The target is profilin: MALQPNEIGEIVQGFDNPAGLQSNGLHIQGQKFMLLRADDRSIYGRHDAEGVICVRTKQTVLIAHYPPTVQAGEATKIVEQLADYLIGVQY

The starting binder is a nanobody, numbered sequentially along its chain: QVQLQESGGGLVQAGGSLRLSCAASGTFSDSYLTGWYRQAPGKQREWVAGIMKSFIFAYADFVKGRFTISRDNAKNTVFLQMNSLKPEDTAVYYCNRQDLGNPGELSPWGKGTQVTVSS

Backbone model:
Amino acid sequence: MALQPNEIGEIVQGFDNPAGLQSNGLHIQGQKFMLLRADDRSIYGRHDAEGVICVRTKQTVLIAHYPPTVQAGEATKIVEQLADYLIGVQY
Amino acid sequence: QVQLQESGGGLVQAGGSLRLSCAASGTFSDSYLTGWYRQAPGKQREWVAGIMKSFIFAYADFVKGRFTISRDNAKNTVFLQMNSLKPEDTAVYYCNRQDLGNPGELSPWGKGTQVTVSS
């Protein structure tokens, strides 16, 4: 599932300046997601039963666009495990 | 042990596009992070992008939205769509996978696929 380049740019800028995401919303594959929270490491959004979780590590950006069949807590756990792995191998 | 085979490399002008393929001999498991790496002559191999559970995507910062990773489970194939290519993207591209239950272990490296970007 491919993200548009402008969507990736909004996410990356949102880690440093969440005001832009709060004003314009978070967009994933053209769908607007309601911003649940955003800080320098994590961005969470929701649209209906779908969700998105973005996590920044040292040299990477992780993006999970989970379907309604995946619980938000489950998706969060997996994304954080992957983030920890990447940080552990210096990414 | 699953065998991974890279293909899709070639010579392209700066600004061009290529799509790399990583075909597996078995099915992709949800526990594996399958990813792309690259190595330019005289440089260390570096991680580019990864995909897990069909809905988790990770990208190195230098990608900056130019590359997109995807997976086709029916074909047991992971793709790297590379757009806006630059001469500094010239490298041999490898795919590999990591079982997050056994961190630090990777499948054996394949031969890779050469990407050459001319100015």

All structures and binding changes here are computed predictions, with nothing measured in the lab.

Design 1 combines F55V and A58P in CDR2. F55 makes a backbone hydrogen bond with the target's H65 and rests against H65, Y66, P67 and V70, while A58 touches target L62. What is the predicted binding outcome?

Result: A large reduction, with no reliable placement of the binder. Valine removes the aromatic ring, and proline may distort a stretch that pairs with the target's strand, so either could be responsible.

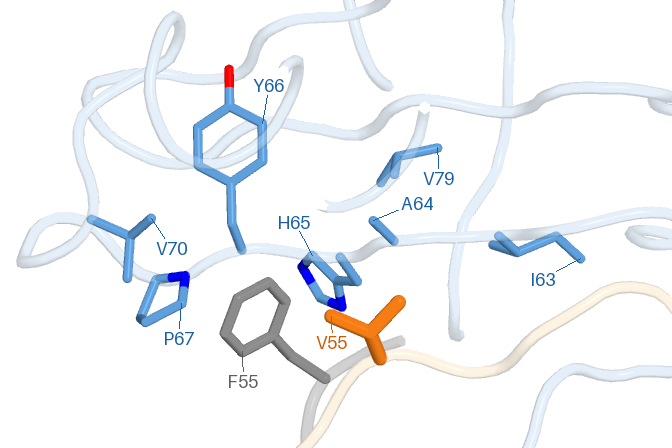
F55V overlaid on the earlier pose near target H65, Y66, P67 and V70, with the old side chain gray, the new one orange and the target blue. Only one of the repeated predictions is pictured each time, with dashes for its possible hydrogen bonds; a bond that most other predictions lack is treated as absent in the text.

Design 2 makes F55L alone, replacing the ring that covers target H65, Y66, P67 and V70. Would it strengthen the modelled grip?

Result: No, the predicted grip is far weaker. L55 keeps the backbone bond but packs only against P67, and new contacts elsewhere do not compensate. This patch seems to need a broad, flat ring as well as hydrophobicity.

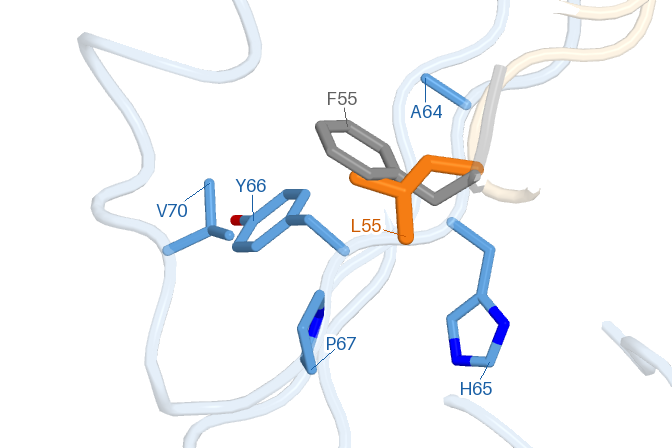
F55L beside target H65, Y66, P67 and V70.

Design 3 makes L100I in CDR3, where the leucine lies against L82 and Y85 on a target helix. Might this variant be expected to bind more poorly?

Result: No; it should bind better, and L100I joins the baseline, the best design so far. I100 touches the same residues, so the contacts do not explain the gain. Its branching closer to the backbone may give a snugger fit.

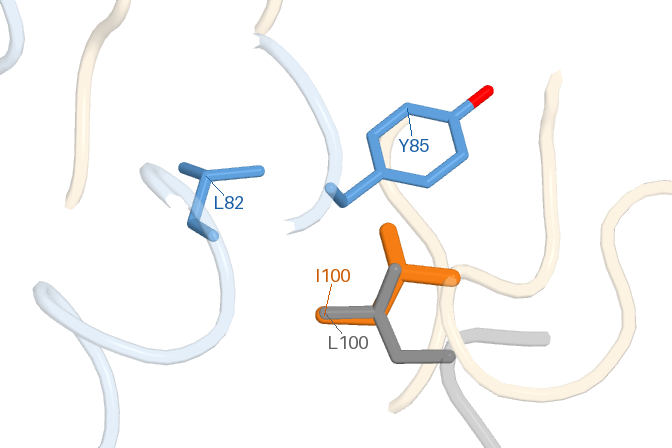
L100I with target L82 and Y85.

Design 4 pairs F55Y with F57M. F55 covers the target's H65 patch, and F57 makes a backbone hydrogen bond with target I63. Would the pair be predicted to mature affinity?

Result: Yes, predicted affinity rises, and both mutations join the baseline. Y55 preserves the ring's contacts, while M57 keeps the backbone bond and reaches target L3. The flexible methionine may settle better there, or the added hydroxyl may help; their contributions cannot be separated.

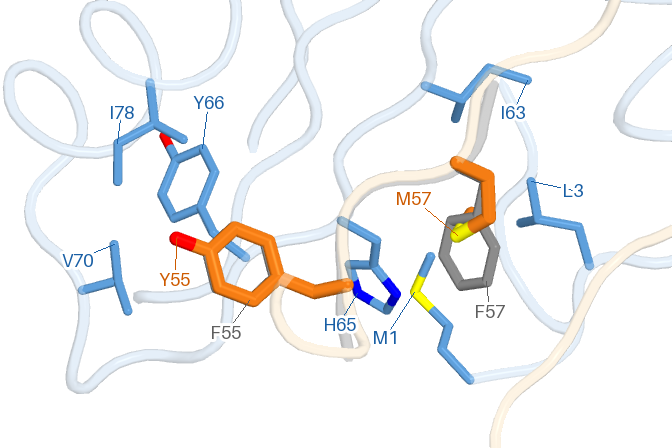
F55Y and F57M among target M1, L3, I63, H65, Y66 and V70.

Design 5 combines M57V and G101F. M57 touches target L3 and bonds to the I63 backbone, while G101 in CDR3 has no lasting contact. What is the predicted effect on binding?

Result: No meaningful shift, so neither is kept. V57 retains the bond and trades L3 for target M1 and I63, and F101 reaches target Q81, while binder T68 loses target I8. Gains and losses may cancel.

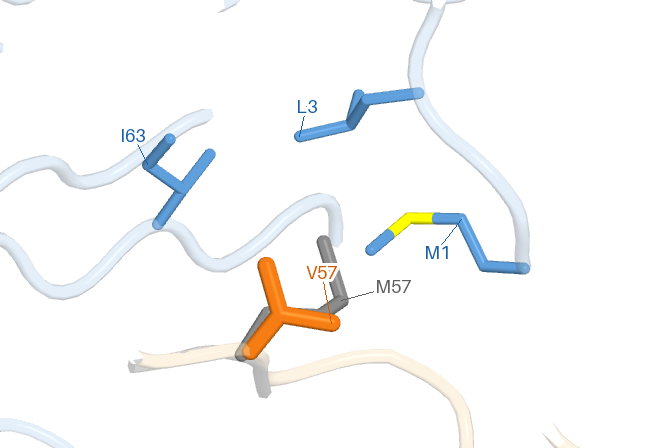
M57V near target M1, L3 and I63.

Design 6 combines Y55I and I56V. Y55 lies across the target's H65 patch, and I56 nestles against target A64, I78 and V79. Would these mutations tighten the predicted grip?

Result: No, the modelled grip weakens sharply. I55 retains only its backbone bond, whereas V56 keeps the old contacts and adds target L82. The missing ring is the likelier cause, though neither mutation is tested alone.

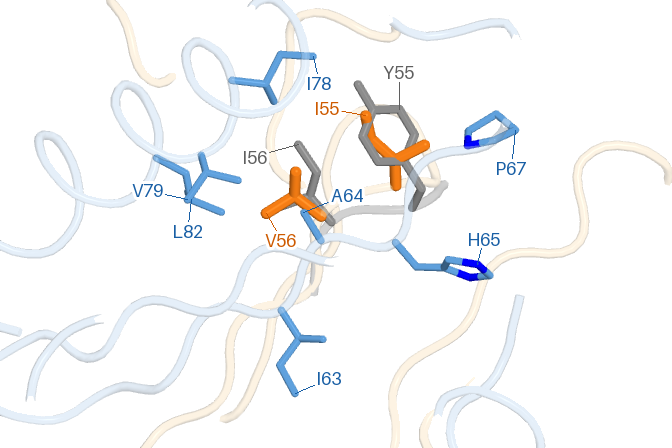
Y55I and I56V with target A64, H65, P67, I78, V79 and L82.

Design 7 pairs Y55L, at the target's H65 patch, with I100F, where isoleucine meets target L82 and Y85. Might this variant be expected to bind more poorly?

Result: Yes, much poorer binding is expected, and no dependable binding position emerges. Leucine at 55 already fares badly in design 2, so the effect of the bulkier F100 remains unknown.

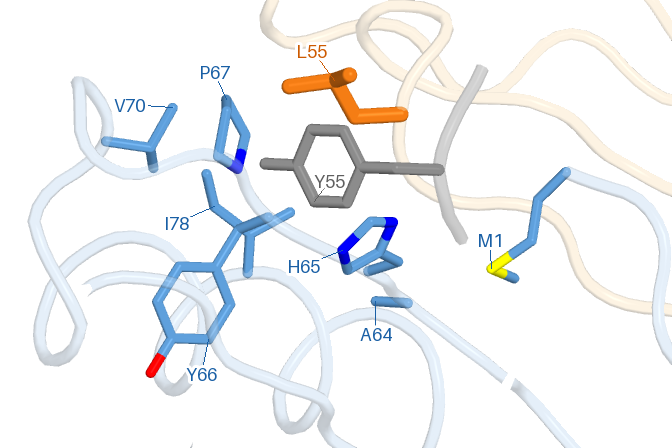
Y55L beside target H65, Y66, P67 and V70.

Design 8 combines Y55T and A58V. Y55 spans target H65, Y66, P67 and V70, and A58 sits against target L62. Would this count as affinity maturation in the prediction?

Result: No, predicted affinity erodes greatly, and the binder shifts. T55 loses the backbone bond and only grazes P67 and V70. V58 adds target A64 and L82, but binder K53 loses target I78. Removing the ring, adding bulk at 58, or both may displace CDR2.

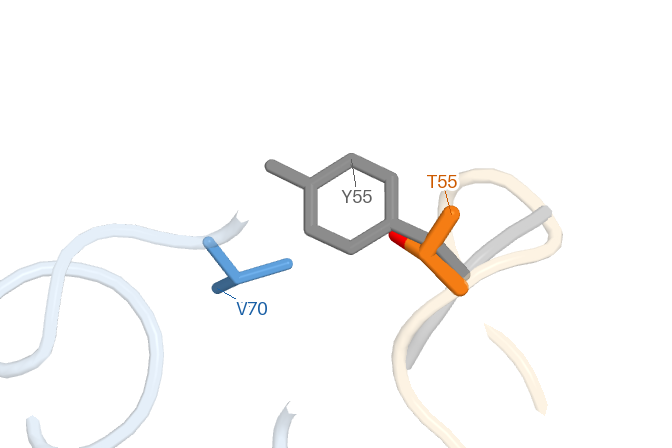
Y55T near target V70, with the old binder overlaid on the new pose.

Design 9 makes I56K, replacing the side chain tucked against target A64, I78 and V79. What binding outcome is predicted?

Result: A large reduction, and the binder finds no trustworthy placement. Lysine probably puts a charge among nonpolar side chains, where it would give up water without a good partner.

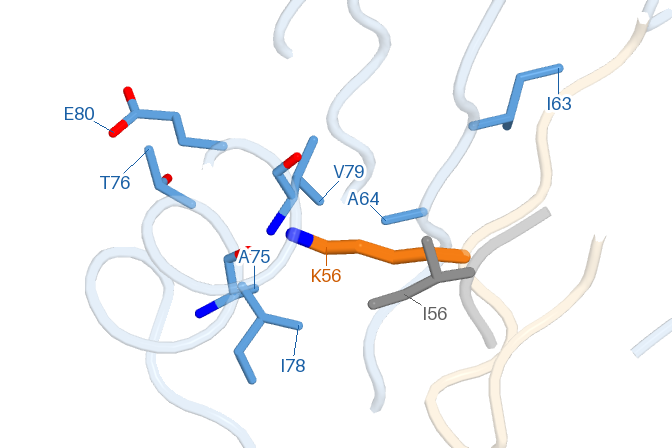
I56K overlaid on the earlier pose near target A64, I78 and V79.

Design 10 makes L33Q in CDR1, where leucine touches target L82. Would it strengthen the computed grip?

Result: No, the predicted grip is much weaker. Q33 still touches L82, so a lost contact is not the explanation. A polar amide may be a poor match for this oily surface.

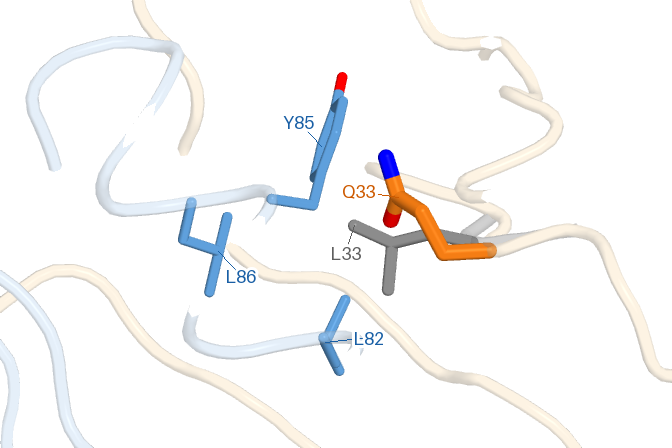
L33Q facing target L82, Y85 and L86.

Design 11 makes L33W, replacing the same leucine against target L82. Might it be expected to bind more poorly?

Result: Yes, far poorer binding is expected. W33 keeps the contact and binder I56 also reaches L82, so the contacts offer no clear cause. Together with L33Q, this suggests that the site needs leucine's size and shape along with its nonpolar character.

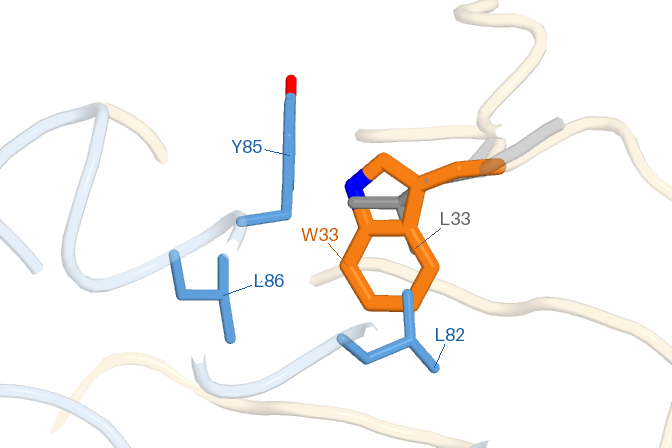
L33W facing target L82, Y85 and L86.

Design 12 combines Y59F in CDR2 and P103V in CDR3. Y59 touches target I8 and bonds to the backbone of target V61, while P103 rests on target Y85. Would these be predicted to mature affinity?

Result: No, predicted affinity stays flat, and the baseline stands. Both replacements keep the same contacts, suggesting that neither the tyrosine hydroxyl nor the proline ring is essential.

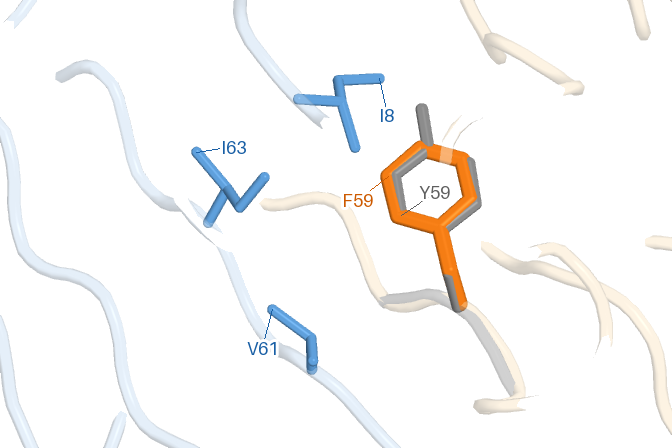
Y59F with target I8, V61 and I63.

Design 13 makes Y55R, exchanging the ring on target H65, Y66, P67 and V70 for a long, charged side chain. What is the predicted binding outcome?

Result: A large reduction. The binder moves, and R55 loses the backbone bond and merely brushes H65 and P67. Binder W47 also loses its hydrogen bond to target Y91. Arginine's flat tip apparently cannot stand in for an aromatic ring.

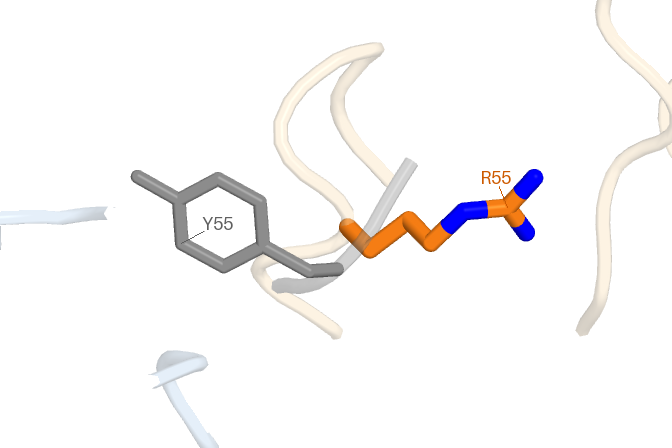
Y55R, with the old binder overlaid on the new pose.

Design 14 makes K53M in CDR2, where lysine leans on target I78. Would it strengthen the predicted grip?

Result: No, modelled binding stays roughly where it was, and K53 is retained. M53 also touches I78. The contact probably uses the nonpolar stem that both residues have, with little role for the charge.

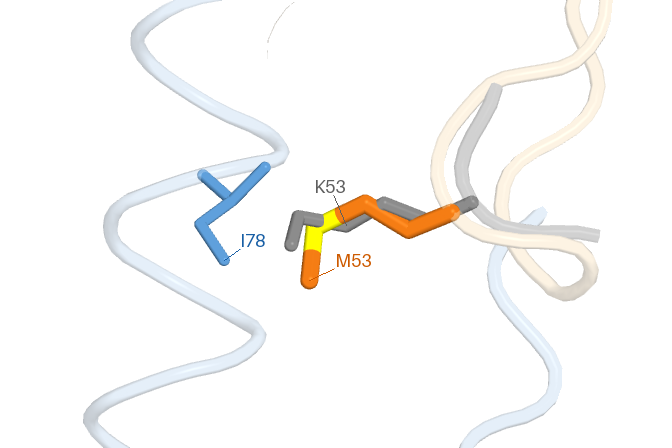
K53M beside target I78.

Design 15 combines S54N and A58Y in CDR2. S54 only skims target M1, and A58 packs against target L62. Might this variant be expected to bind more poorly?

Result: Yes, much poorer binding is expected, with no credible placement on the target. Tyrosine may be too large for the space beside L62, although S54N could also disturb the loop.

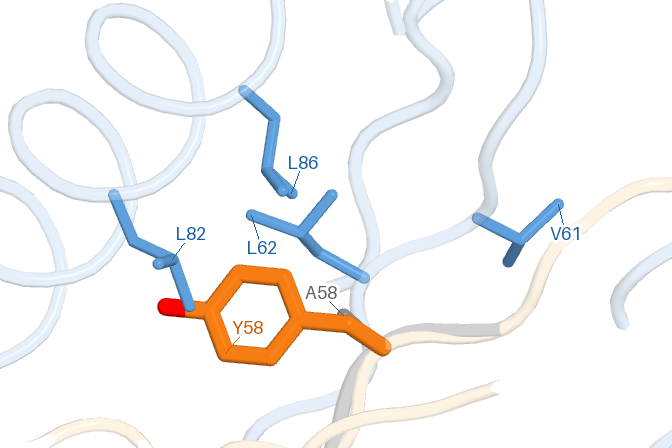
A58Y overlaid on the earlier pose near target V61, L62, L82 and L86.

Design 16 makes Y55T alone, replacing the ring on target H65, Y66, P67 and V70. Would it be considered affinity-maturing in the prediction?

Result: No, predicted affinity drops steeply. T55 keeps the backbone bond, adds another hydrogen bond to the H65 backbone, and touches target M1 and H65. It no longer covers Y66, P67 or V70, and the extra bond seems unable to replace that packing.

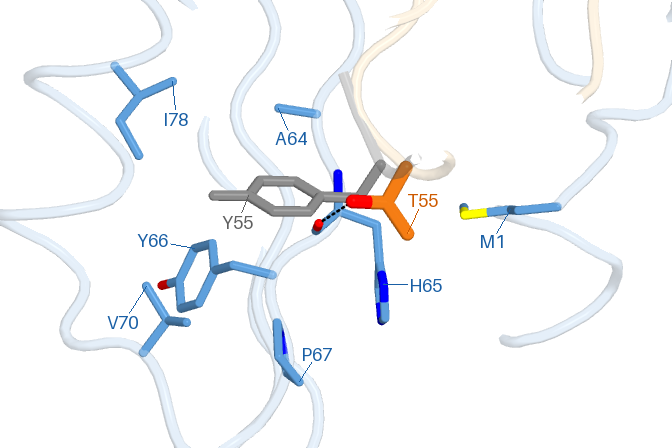
Y55T near target M1, H65, Y66, P67 and V70.

Design 17 pairs L33Y with Y55F. L33 touches target L82, and Y55 covers the target's H65 patch. What binding outcome is predicted?

Result: A large reduction. F55 keeps the ring's contacts. Y33 touches target L82 and adds Y85, while binder I100 loses L82 and P103 loses Y85. The larger residue at 33 may crowd CDR3 off the helix, though a cost from Y55F cannot be excluded.

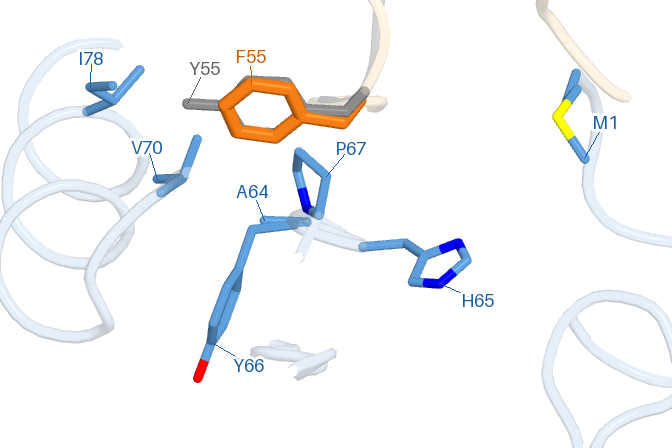
Y55F beside target H65, Y66, P67 and V70.

The best overall is design 4, carrying F55Y, F57M and L100I. It has a confidently modelled interface and is predicted to bind better than the starting nanobody: QVQLQESGGGLVQAGGSLRLSCAASGTFSDSYLTGWYRQAPGKQREWVAGIMKSYIMAYADFVKGRFTISRDNAKNTVFLQMNSLKPEDTAVYYCNRQDIGNPGELSPWGKGTQVTVSS

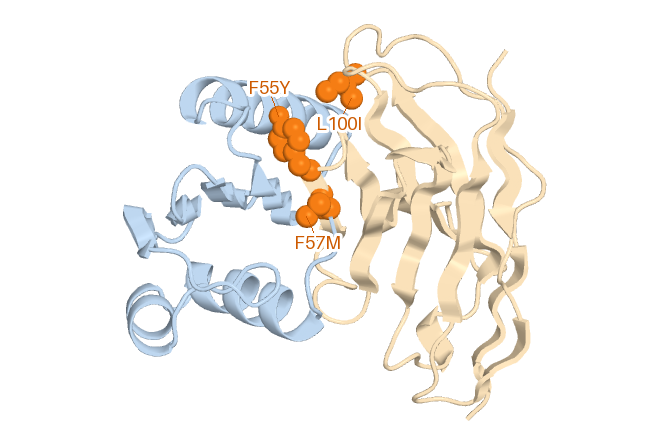
The final complex, with the target pale blue, the binder pale orange and the side chains changed from the start as orange spheres.

The predictions favor a binder whose CDR2 runs alongside the target's strand, with binder positions 55, 57, 59 and 61 making backbone hydrogen bonds to target H65, I63, V61 and Q59. Position 55 needs an aromatic ring over target H65, Y66, P67 and V70, as every non-aromatic replacement is predicted to bind far worse. Position 56 suits a branched, nonpolar side chain against target A64, I78 and V79. Alanine is the safest choice at 58, though its replacements come only in paired mutations.

Against the target's L82 and Y85, the predictions favor leucine at binder position 33 and isoleucine at 100. Framework W47, never varied, adds contacts with target T60, L86 and Y91. Positions 53, 57, 59 and 103 appear more forgiving of nonpolar swaps. The changes to avoid are losing the ring at 55, placing a charge at 56, putting a polar or bulky residue at 33 and, less certainly, enlarging 58.